# Side-chain swaps in a minibinder against a YlbF family regulator

A phenylalanine projects from a helix near the N-terminus of our target, a YlbF family regulator from Bacillota. In the starting design, both helices of a 63-residue minibinder meet this aromatic ring. All structures here are models, and the effects on binding are computed estimates that no experiment has tested.

Target sequence: MIESSIEELFNSINNSNEYKEYKLIVNTLESNKEVIDLIEEIKKLQKEAVNLEYKNDDRYLELDKLIKEKEKILNNNKDYQEYLSKLKDFNNTLLASSSLIEDYVTDKVSI

Starting binder: MKEELKKEFDELASEFDGAEEYGEENPDDPRARNRAEIAEMLGFMLRKEAVKLIKEVEEKENA

A model of the two together, with the target as the first chain:
């Protein structure tokens, strides 16, 4: 049941226009080494920061500060701004999916 | 309740982490890479939502 639902989720996201547009802008950015390297650094830091916060580890606060500093470097870059726009559209799709997961978990814990 | 909530999120996050690892182990498989990319983003979003929900539960129990 859960495994089947996860597979349906992957297929739905993989086929979405938002994911396809996100992949296109990422592919375009791969030819701009300066921008893509910074984006990858930011993604790595964001992932680490979320994991630390999830563990109740205050070290995430320094990572958030570093992320903001790196984002300032990219803030005026036109390609980065397009990347953010497509990422936002894709995140809205993911957010709908994660809200359903959140509702399932809270029901299971009886909250 | 907070610990039970984290347990359920951890179990689901483990599924996404597994799909991510599979893509890393199979770099020549485009399907595995696409699934790993989606799983990475889902795992990130799941953990963000889990942090938010746990804080909301704590605020609710303290009210």
């Amino acid at each position: 049941m859960i495994e089947s639902s996860i597979e349906e989720l992957f297929n739905s996201i993989n086929n979405s226009n938002e994911y396809k547009e996100y992949k296109l802008i990422v592919n375009t950015l791969e030819s701009n080494k300066e921008v893509i390297d910074l984006i990858e650094e930011i993604k790595k830091l964001q992932k680490e920061a979320v994991n630390l916060e999830y563990k109740n580890d205050d070290r995430y606060l320094e990572l958030d500060k570093l992320i903001k500093e790196k984002e300032k470097i990219l803030n005026n870059n036109k390609d980065y701004q397009e990347y953010l726009s497509k990422l936002k559209d894709f995140n809205n799709t993911l957010l709908a999916s994660s809200s359903l997961i959140e509702d399932y978990v809270t029901d299971k814990v009886s909250i | 309740m907070k610990e039970e909530l984290k347990k359920e999120f951890d179990e689901l996050a483990s599924e996404f982490d597994g799909a991510e690892e599979y893509g890393e182990e199979n770099p020549d498989d485009p399907r595995a890479r696409n699934r790993a990319e989606i799983a990475e983003m889902l795992g990130f979003m799941l953990r963000k939502e889990a942090v938010k929900l746990i804080k909301e539960v704590e605020e609710k129990e303290n009210a």

Each step makes one or more swaps in the incumbent, the best binder so far, and compares the variant with it.

## Step 1: L5F/E20P

Both swaps fall in binder helix 1, where L5 rests against target V105 and V109, and E20 forms a salt bridge with target K47. If L5F/E20P is introduced, binding is predicted to weaken.

The variant has no reliable bound pose, and the starting design remains the incumbent. Proline may disturb the helix, or phenylalanine may fit poorly against the valines, but the paired swaps cannot be judged separately.

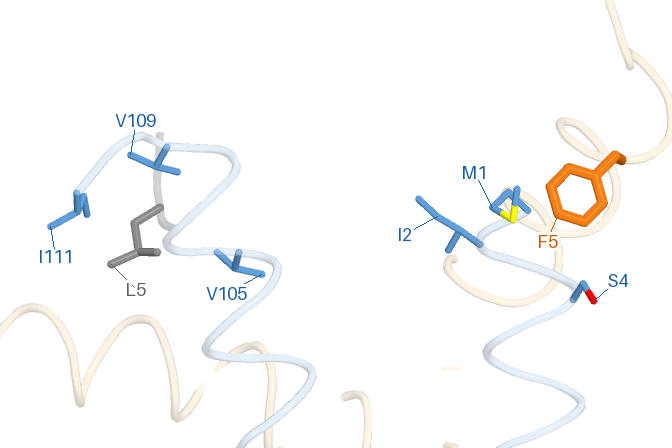
L5F overlaid on the incumbent's pose near target V105, V109 and I111, with the old side chain gray, the new one orange and target residues blue. The close-ups each come from a single predicted structure, whose polar contacts are dashed; the discussion ignores those that don't recur across predictions.

## Step 2: E49Q

Binder E49, in helix 2, lies close to another negative charge, target E102. For the E49Q variant, the predicted affinity holds steady.

Glutamine removes the like-charge pairing and hydrogen bonds to target S98, while binder L5 gains target I111 and binder L12 loses target I6. Neutralizing this position appears insufficient by itself, and the swap is not kept.

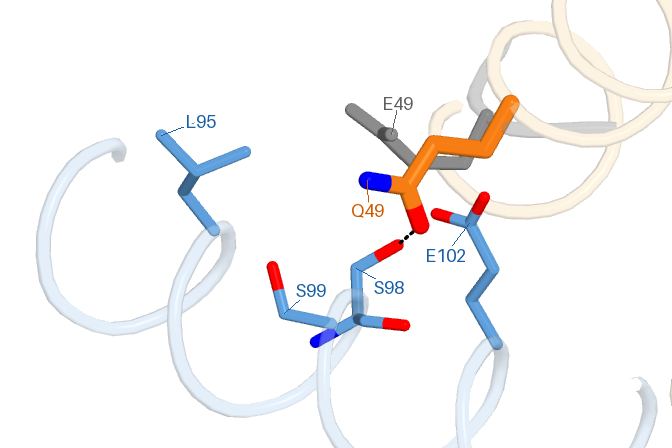
E49Q beside target L95, S98, S99 and E102.

## Step 3: E37S

Binder E37, in helix 2, lies against target Y19 and hydrogen bonds to it. With serine in its place, the computed outcome is essentially no change.

The short serine hardly reaches Y19, but binder N34 now leans on that ring and binder E40 pairs with target K43. These contacts may offset the loss. The incumbent stays.

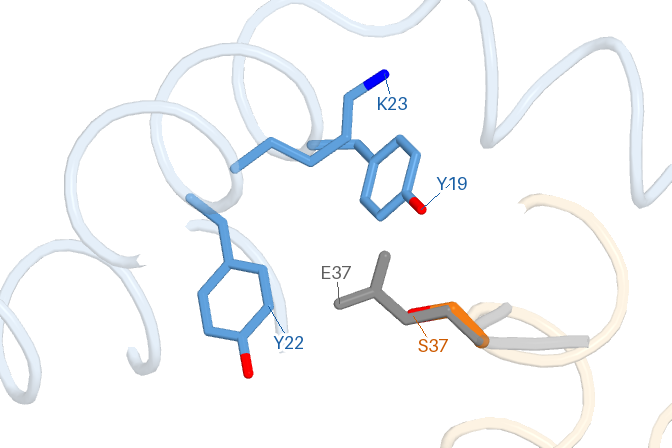
E37S with target Y19, Y22 and K23.

## Step 4: L5E

This swap alters only binder L5, the leucine against target V105 and V109. If glutamate is introduced here, binding is expected to weaken.

No dependable pose emerges, and the swap is dropped. The valines offer a carboxylate nothing to pair with, so the position probably needs a well-fitting hydrophobic side chain.

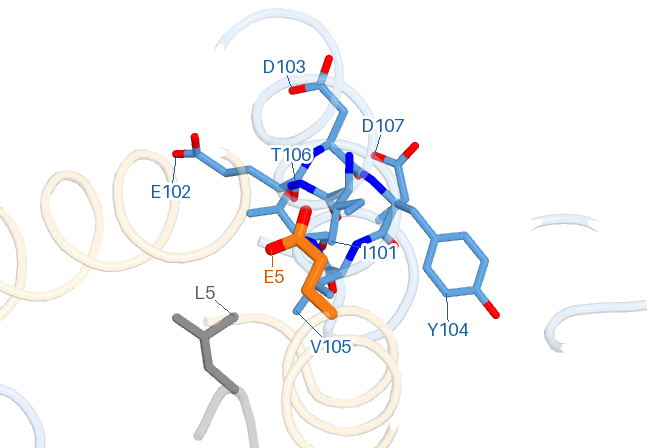
L5E overlaid on the incumbent's pose beside target residues I101 through D107.

## Step 5: E8Q

Binder E8, in helix 1, touches target V105 and K108 and forms a salt bridge with the lysine. For E8Q, the modeled affinity is about the same.

Glutamine keeps the packing but gives up the salt bridge, and binder L12 loses target I6. The side chain's shape may matter more here than its charge. The incumbent is unchanged.

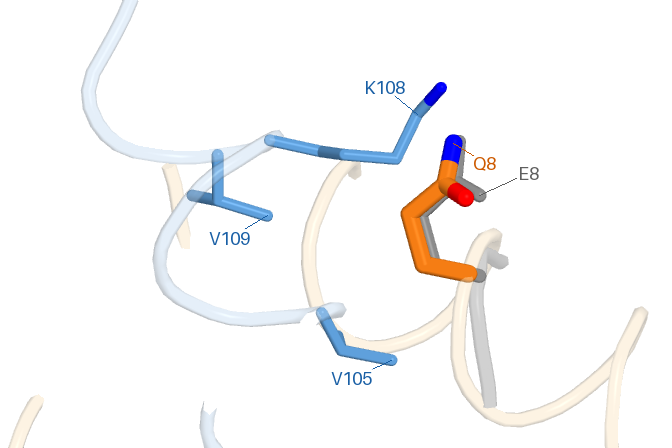
E8Q next to target V105, K108 and V109.

## Step 6: R47P

Binder R47, within helix 2, lies on target V50 and hydrogen bonds to target N51. Change it to proline, and the predicted outcome is a decline in binding.

The variant cannot be placed on the target with confidence and is discarded. Proline lacks the backbone NH that a helix needs, so the result may reflect a distorted helix more than the loss of arginine's contacts.

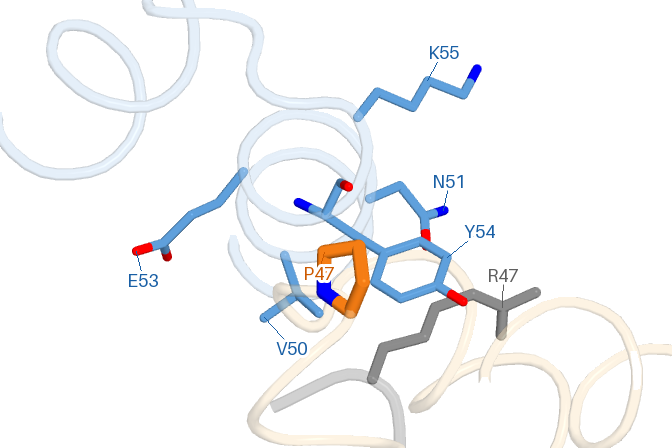
R47P overlaid on the incumbent's pose near target V50, N51 and Y54.

## Step 7: R35K

Binder R35, in helix 2, forms a salt bridge with target E7 and lies against the projecting phenylalanine, target F10. If R35K is introduced, predicted binding stays about the same.

Lysine preserves both interactions, plausibly because it is also long and positive. Binder R31 gains a hydrogen bond to target N11, while binder F16 and A39 lose F10 and binder L12 loses target I6. The swap is not carried forward.

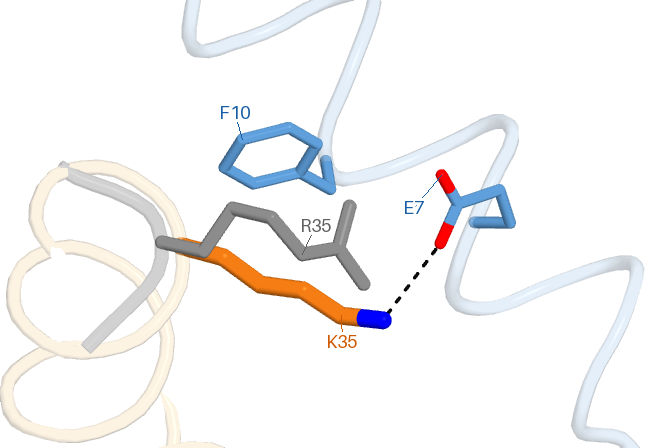
R35K with target E7 and F10.

## Step 8: L42G

Binder L42, in helix 2, nestles among target L9, F10, I13 and L94. For the L42G variant, the computed affinity declines.

No convincing pose is found, so leucine stays. Glycine probably leaves a cavity in this hydrophobic cluster, and its flexibility may also loosen the helix.

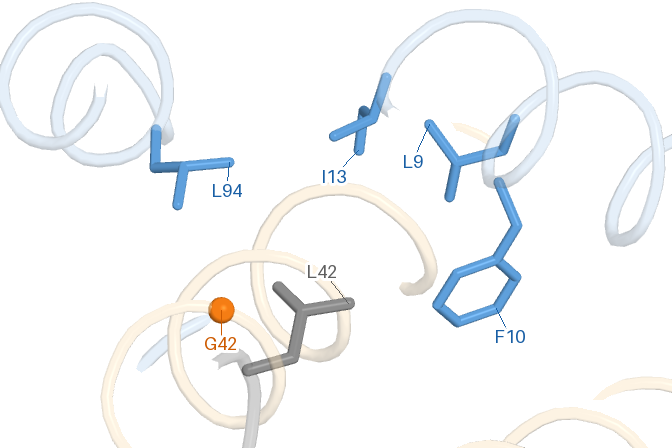
L42G amid target L9, F10, I13 and L94.

## Step 9: A19I/E49R

Binder A19, in helix 1, only grazes target F10, and binder E49 still faces the like charge of target E102. With both swaps made, the predicted outcome is an improvement.

I19 packs against F10, and R49 lies along E102 and forms a salt bridge with it. Binder L42 trades target L9 for S98 and I101, binder N34 gains target Y19, and binder L12 and E15 lose target I6.

Fuller coverage of the ring and a complementary charge are both plausible contributors, and neither is tested alone. This variant becomes the incumbent.

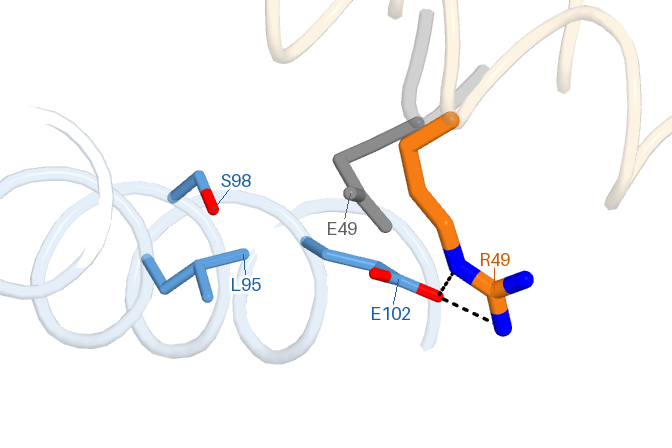
E49R, one of the paired swaps, with target L95, S98 and E102.

## Step 10: F9Y

Binder F9, in helix 1, packs against target V105. If tyrosine replaces it, binding is predicted to weaken.

The ring still meets V105, and the only contact lost is a distant hydrogen bond between binder N34 and target N14. The added hydroxyl may suit its surroundings poorly, but the contacts give no clear explanation. F9 stays.

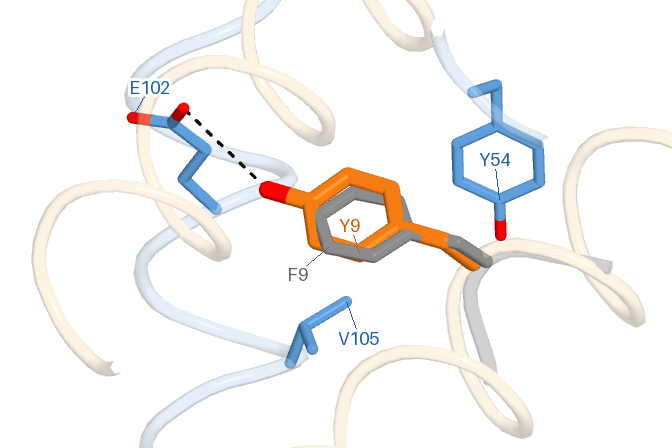
F9Y near target Y54, E102 and V105.

## Step 11: E15I

In the incumbent, binder E15 in helix 1 has no lasting contact with the target. For the E15I variant, the modeled affinity improves.

Isoleucine packs against target E3 and I6, and binder R49 adds contacts with target S98 and S99, including a hydrogen bond to S98. A nonpolar side chain likely extends the buried surface, and removing a negative charge near E3 may help too. E15I joins the incumbent.

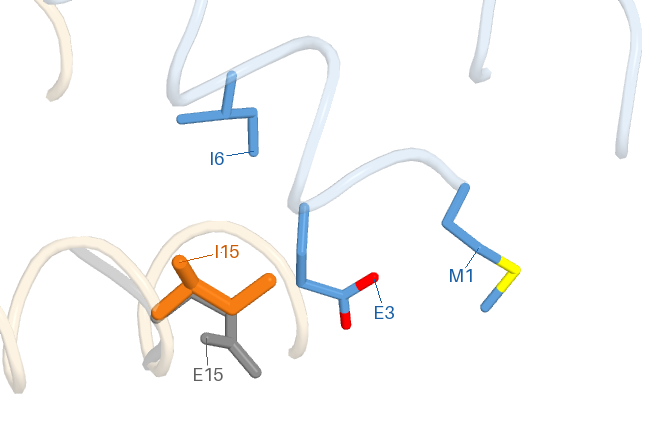
E15I beside target M1, E3 and I6.

## Step 12: F16V/A39V

Binder F16, in helix 1, covers target I6 and F10, while binder A39 touches F10 from helix 2. When both become valine, the computed outcome is a steep decline.

The variant has no trustworthy pose and is dropped. Shrinking F16 could open a gap, while enlarging A39 could crowd the target's ring or the binder's own core. Either swap, or both, could be responsible.

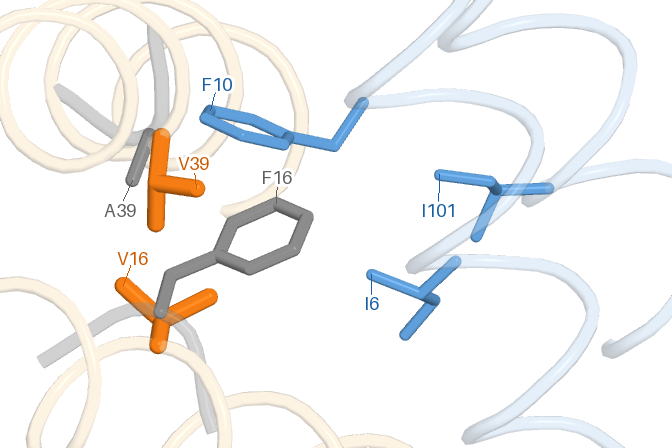
F16V and A39V with target I6, F10 and I101.

## Step 13: E37D/F44S

In helix 2, binder E37 packs on and hydrogen bonds to target Y19, and now also pairs with target K23. Binder F44 lies over target Q46, K47 and V50. If E37D/F44S is introduced, binding is expected to stay about the same.

D37 scarcely reaches Y19, and S44 makes no persistent contact. Together with E37S, this suggests that these interactions are peripheral. The incumbent stays.

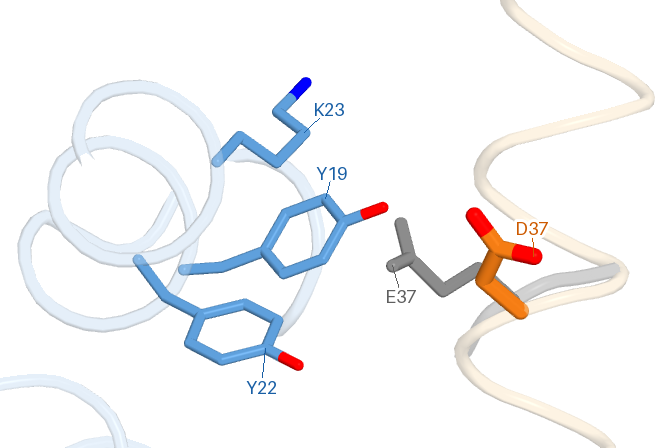
E37D, one of the paired swaps, with target Y19, Y22 and K23.

## Step 14: R35K

This swap returns in a binder that now carries A19I/E49R/E15I, where R35 still pairs with target E7 and touches target F10. For this variant, the predicted affinity declines.

Lysine again keeps both contacts, but binder R49 loses its packing against target S98 and S99. A subtle shift across the interface may be involved, since the local contacts do not explain the result. A swap that is neutral in one background can be costly in another, and R35 stays.

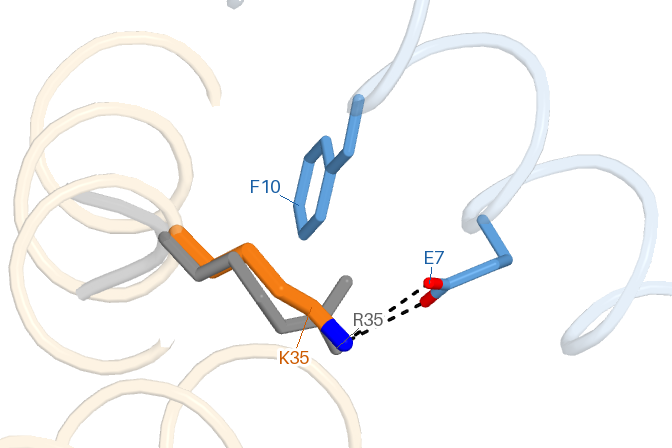
R35K in the updated binder, with target E7 and F10.

## Step 15: V51E

Binder V51, toward the end of helix 2, touches target E53 and Y54. Change it to glutamate, and the modeled outcome is an improvement in binding.

E51 has no stable target contact, so no new interaction accounts for the gain. Glutamate generally suits an exposed helical position better than valine, and it might also discourage a competing arrangement against E53 and Y54, but both ideas are conjecture. V51E is carried forward.

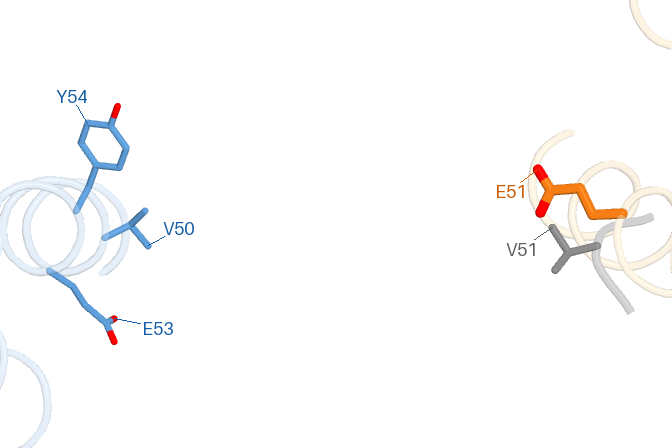
V51E with target V50, E53 and Y54.

## Step 16: L46V

Binder L46, in helix 2, now rests on target I101. If L46V is introduced, predicted binding is little changed.

Valine keeps I101 and also touches target S98, while binder I15 gains target I2. The position appears to tolerate a smaller hydrophobic side chain without benefiting from it. The incumbent keeps leucine.

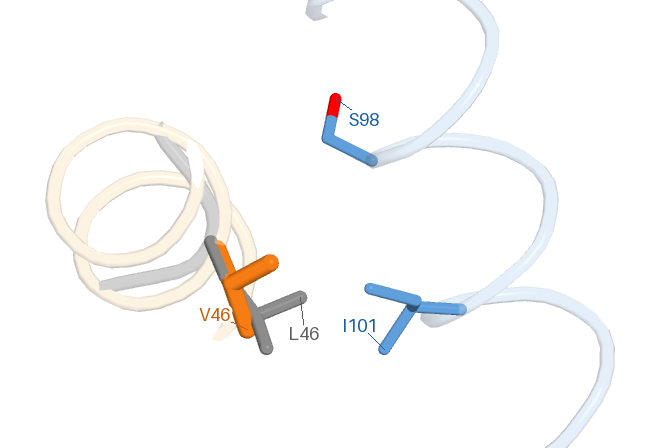
L46V against target S98 and I101.

## Step 17: F9Y/R35K

Binder F9 still meets target V105, and binder R35 still engages target E7 and F10. For the F9Y/R35K variant, the computed affinity declines.

Both new side chains keep those contacts, and binder I15 gains target I6. However, binder L5 loses target V109, and binder R49 loses its hydrogen bond to target S98 and its packing on E102. The decline agrees with steps 10 and 14, though it cannot be assigned to either swap. Neither is kept.

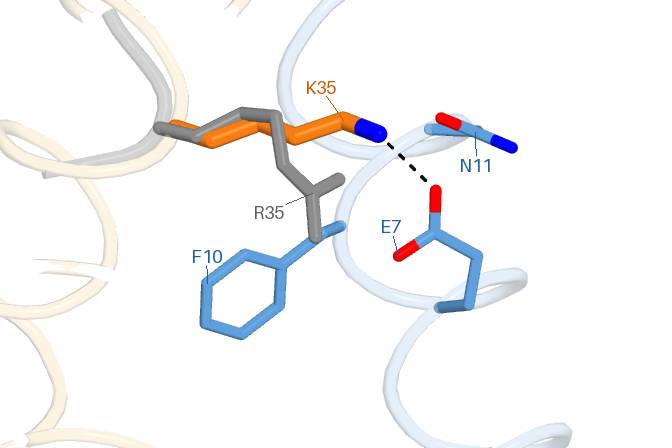
R35K, one of the paired swaps, with target E7, F10 and N11.

## The resulting binder

The best design is the incumbent from step 15, carrying E15I/A19I/E49R/V51E. It has a confidently modeled interface and is predicted to bind far better than the starting design.

Final binder: MKEELKKEFDELASIFDGIEEYGEENPDDPRARNRAEIAEMLGFMLRKRAEKLIKEVEEKENA

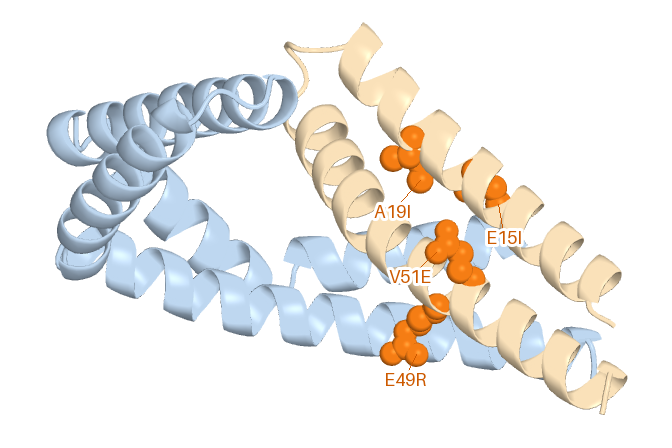
The final complex, with the target pale blue, the binder pale orange and the side chains that differ from the start as orange spheres.

## What this target wants from a binder

The predictions favor close hydrophobic coverage of target F10 and its neighbors I6, I13 and L94. Binder F16, I19, I38 and A39 surround the ring, with L42 anchoring the adjoining surface and a nonpolar I15 extending the edge toward target E3. Binder M41 and M45 cover L94, although neither was varied. Further along, the predictions favor leucine at binder position 5 and phenylalanine at 9, facing target V109 and V105 respectively.

At the rim, the best-ranked design places binder R35 opposite target E7 and binder R49 opposite target E102, though R49 shares its credit with I19. Glutamate is preferred to valine at binder position 51, despite making no steady contact. Binder positions 8, 37 and 44 appear forgiving, and 46 accepts either leucine or valine.

The models argue against proline within the helices, a negative charge at position 5, glycine at 42, and resizing 16 and 39 together. They also disfavor tyrosine at 9 and, in the improved binder, lysine at 35, even though both keep the original side chain's contacts.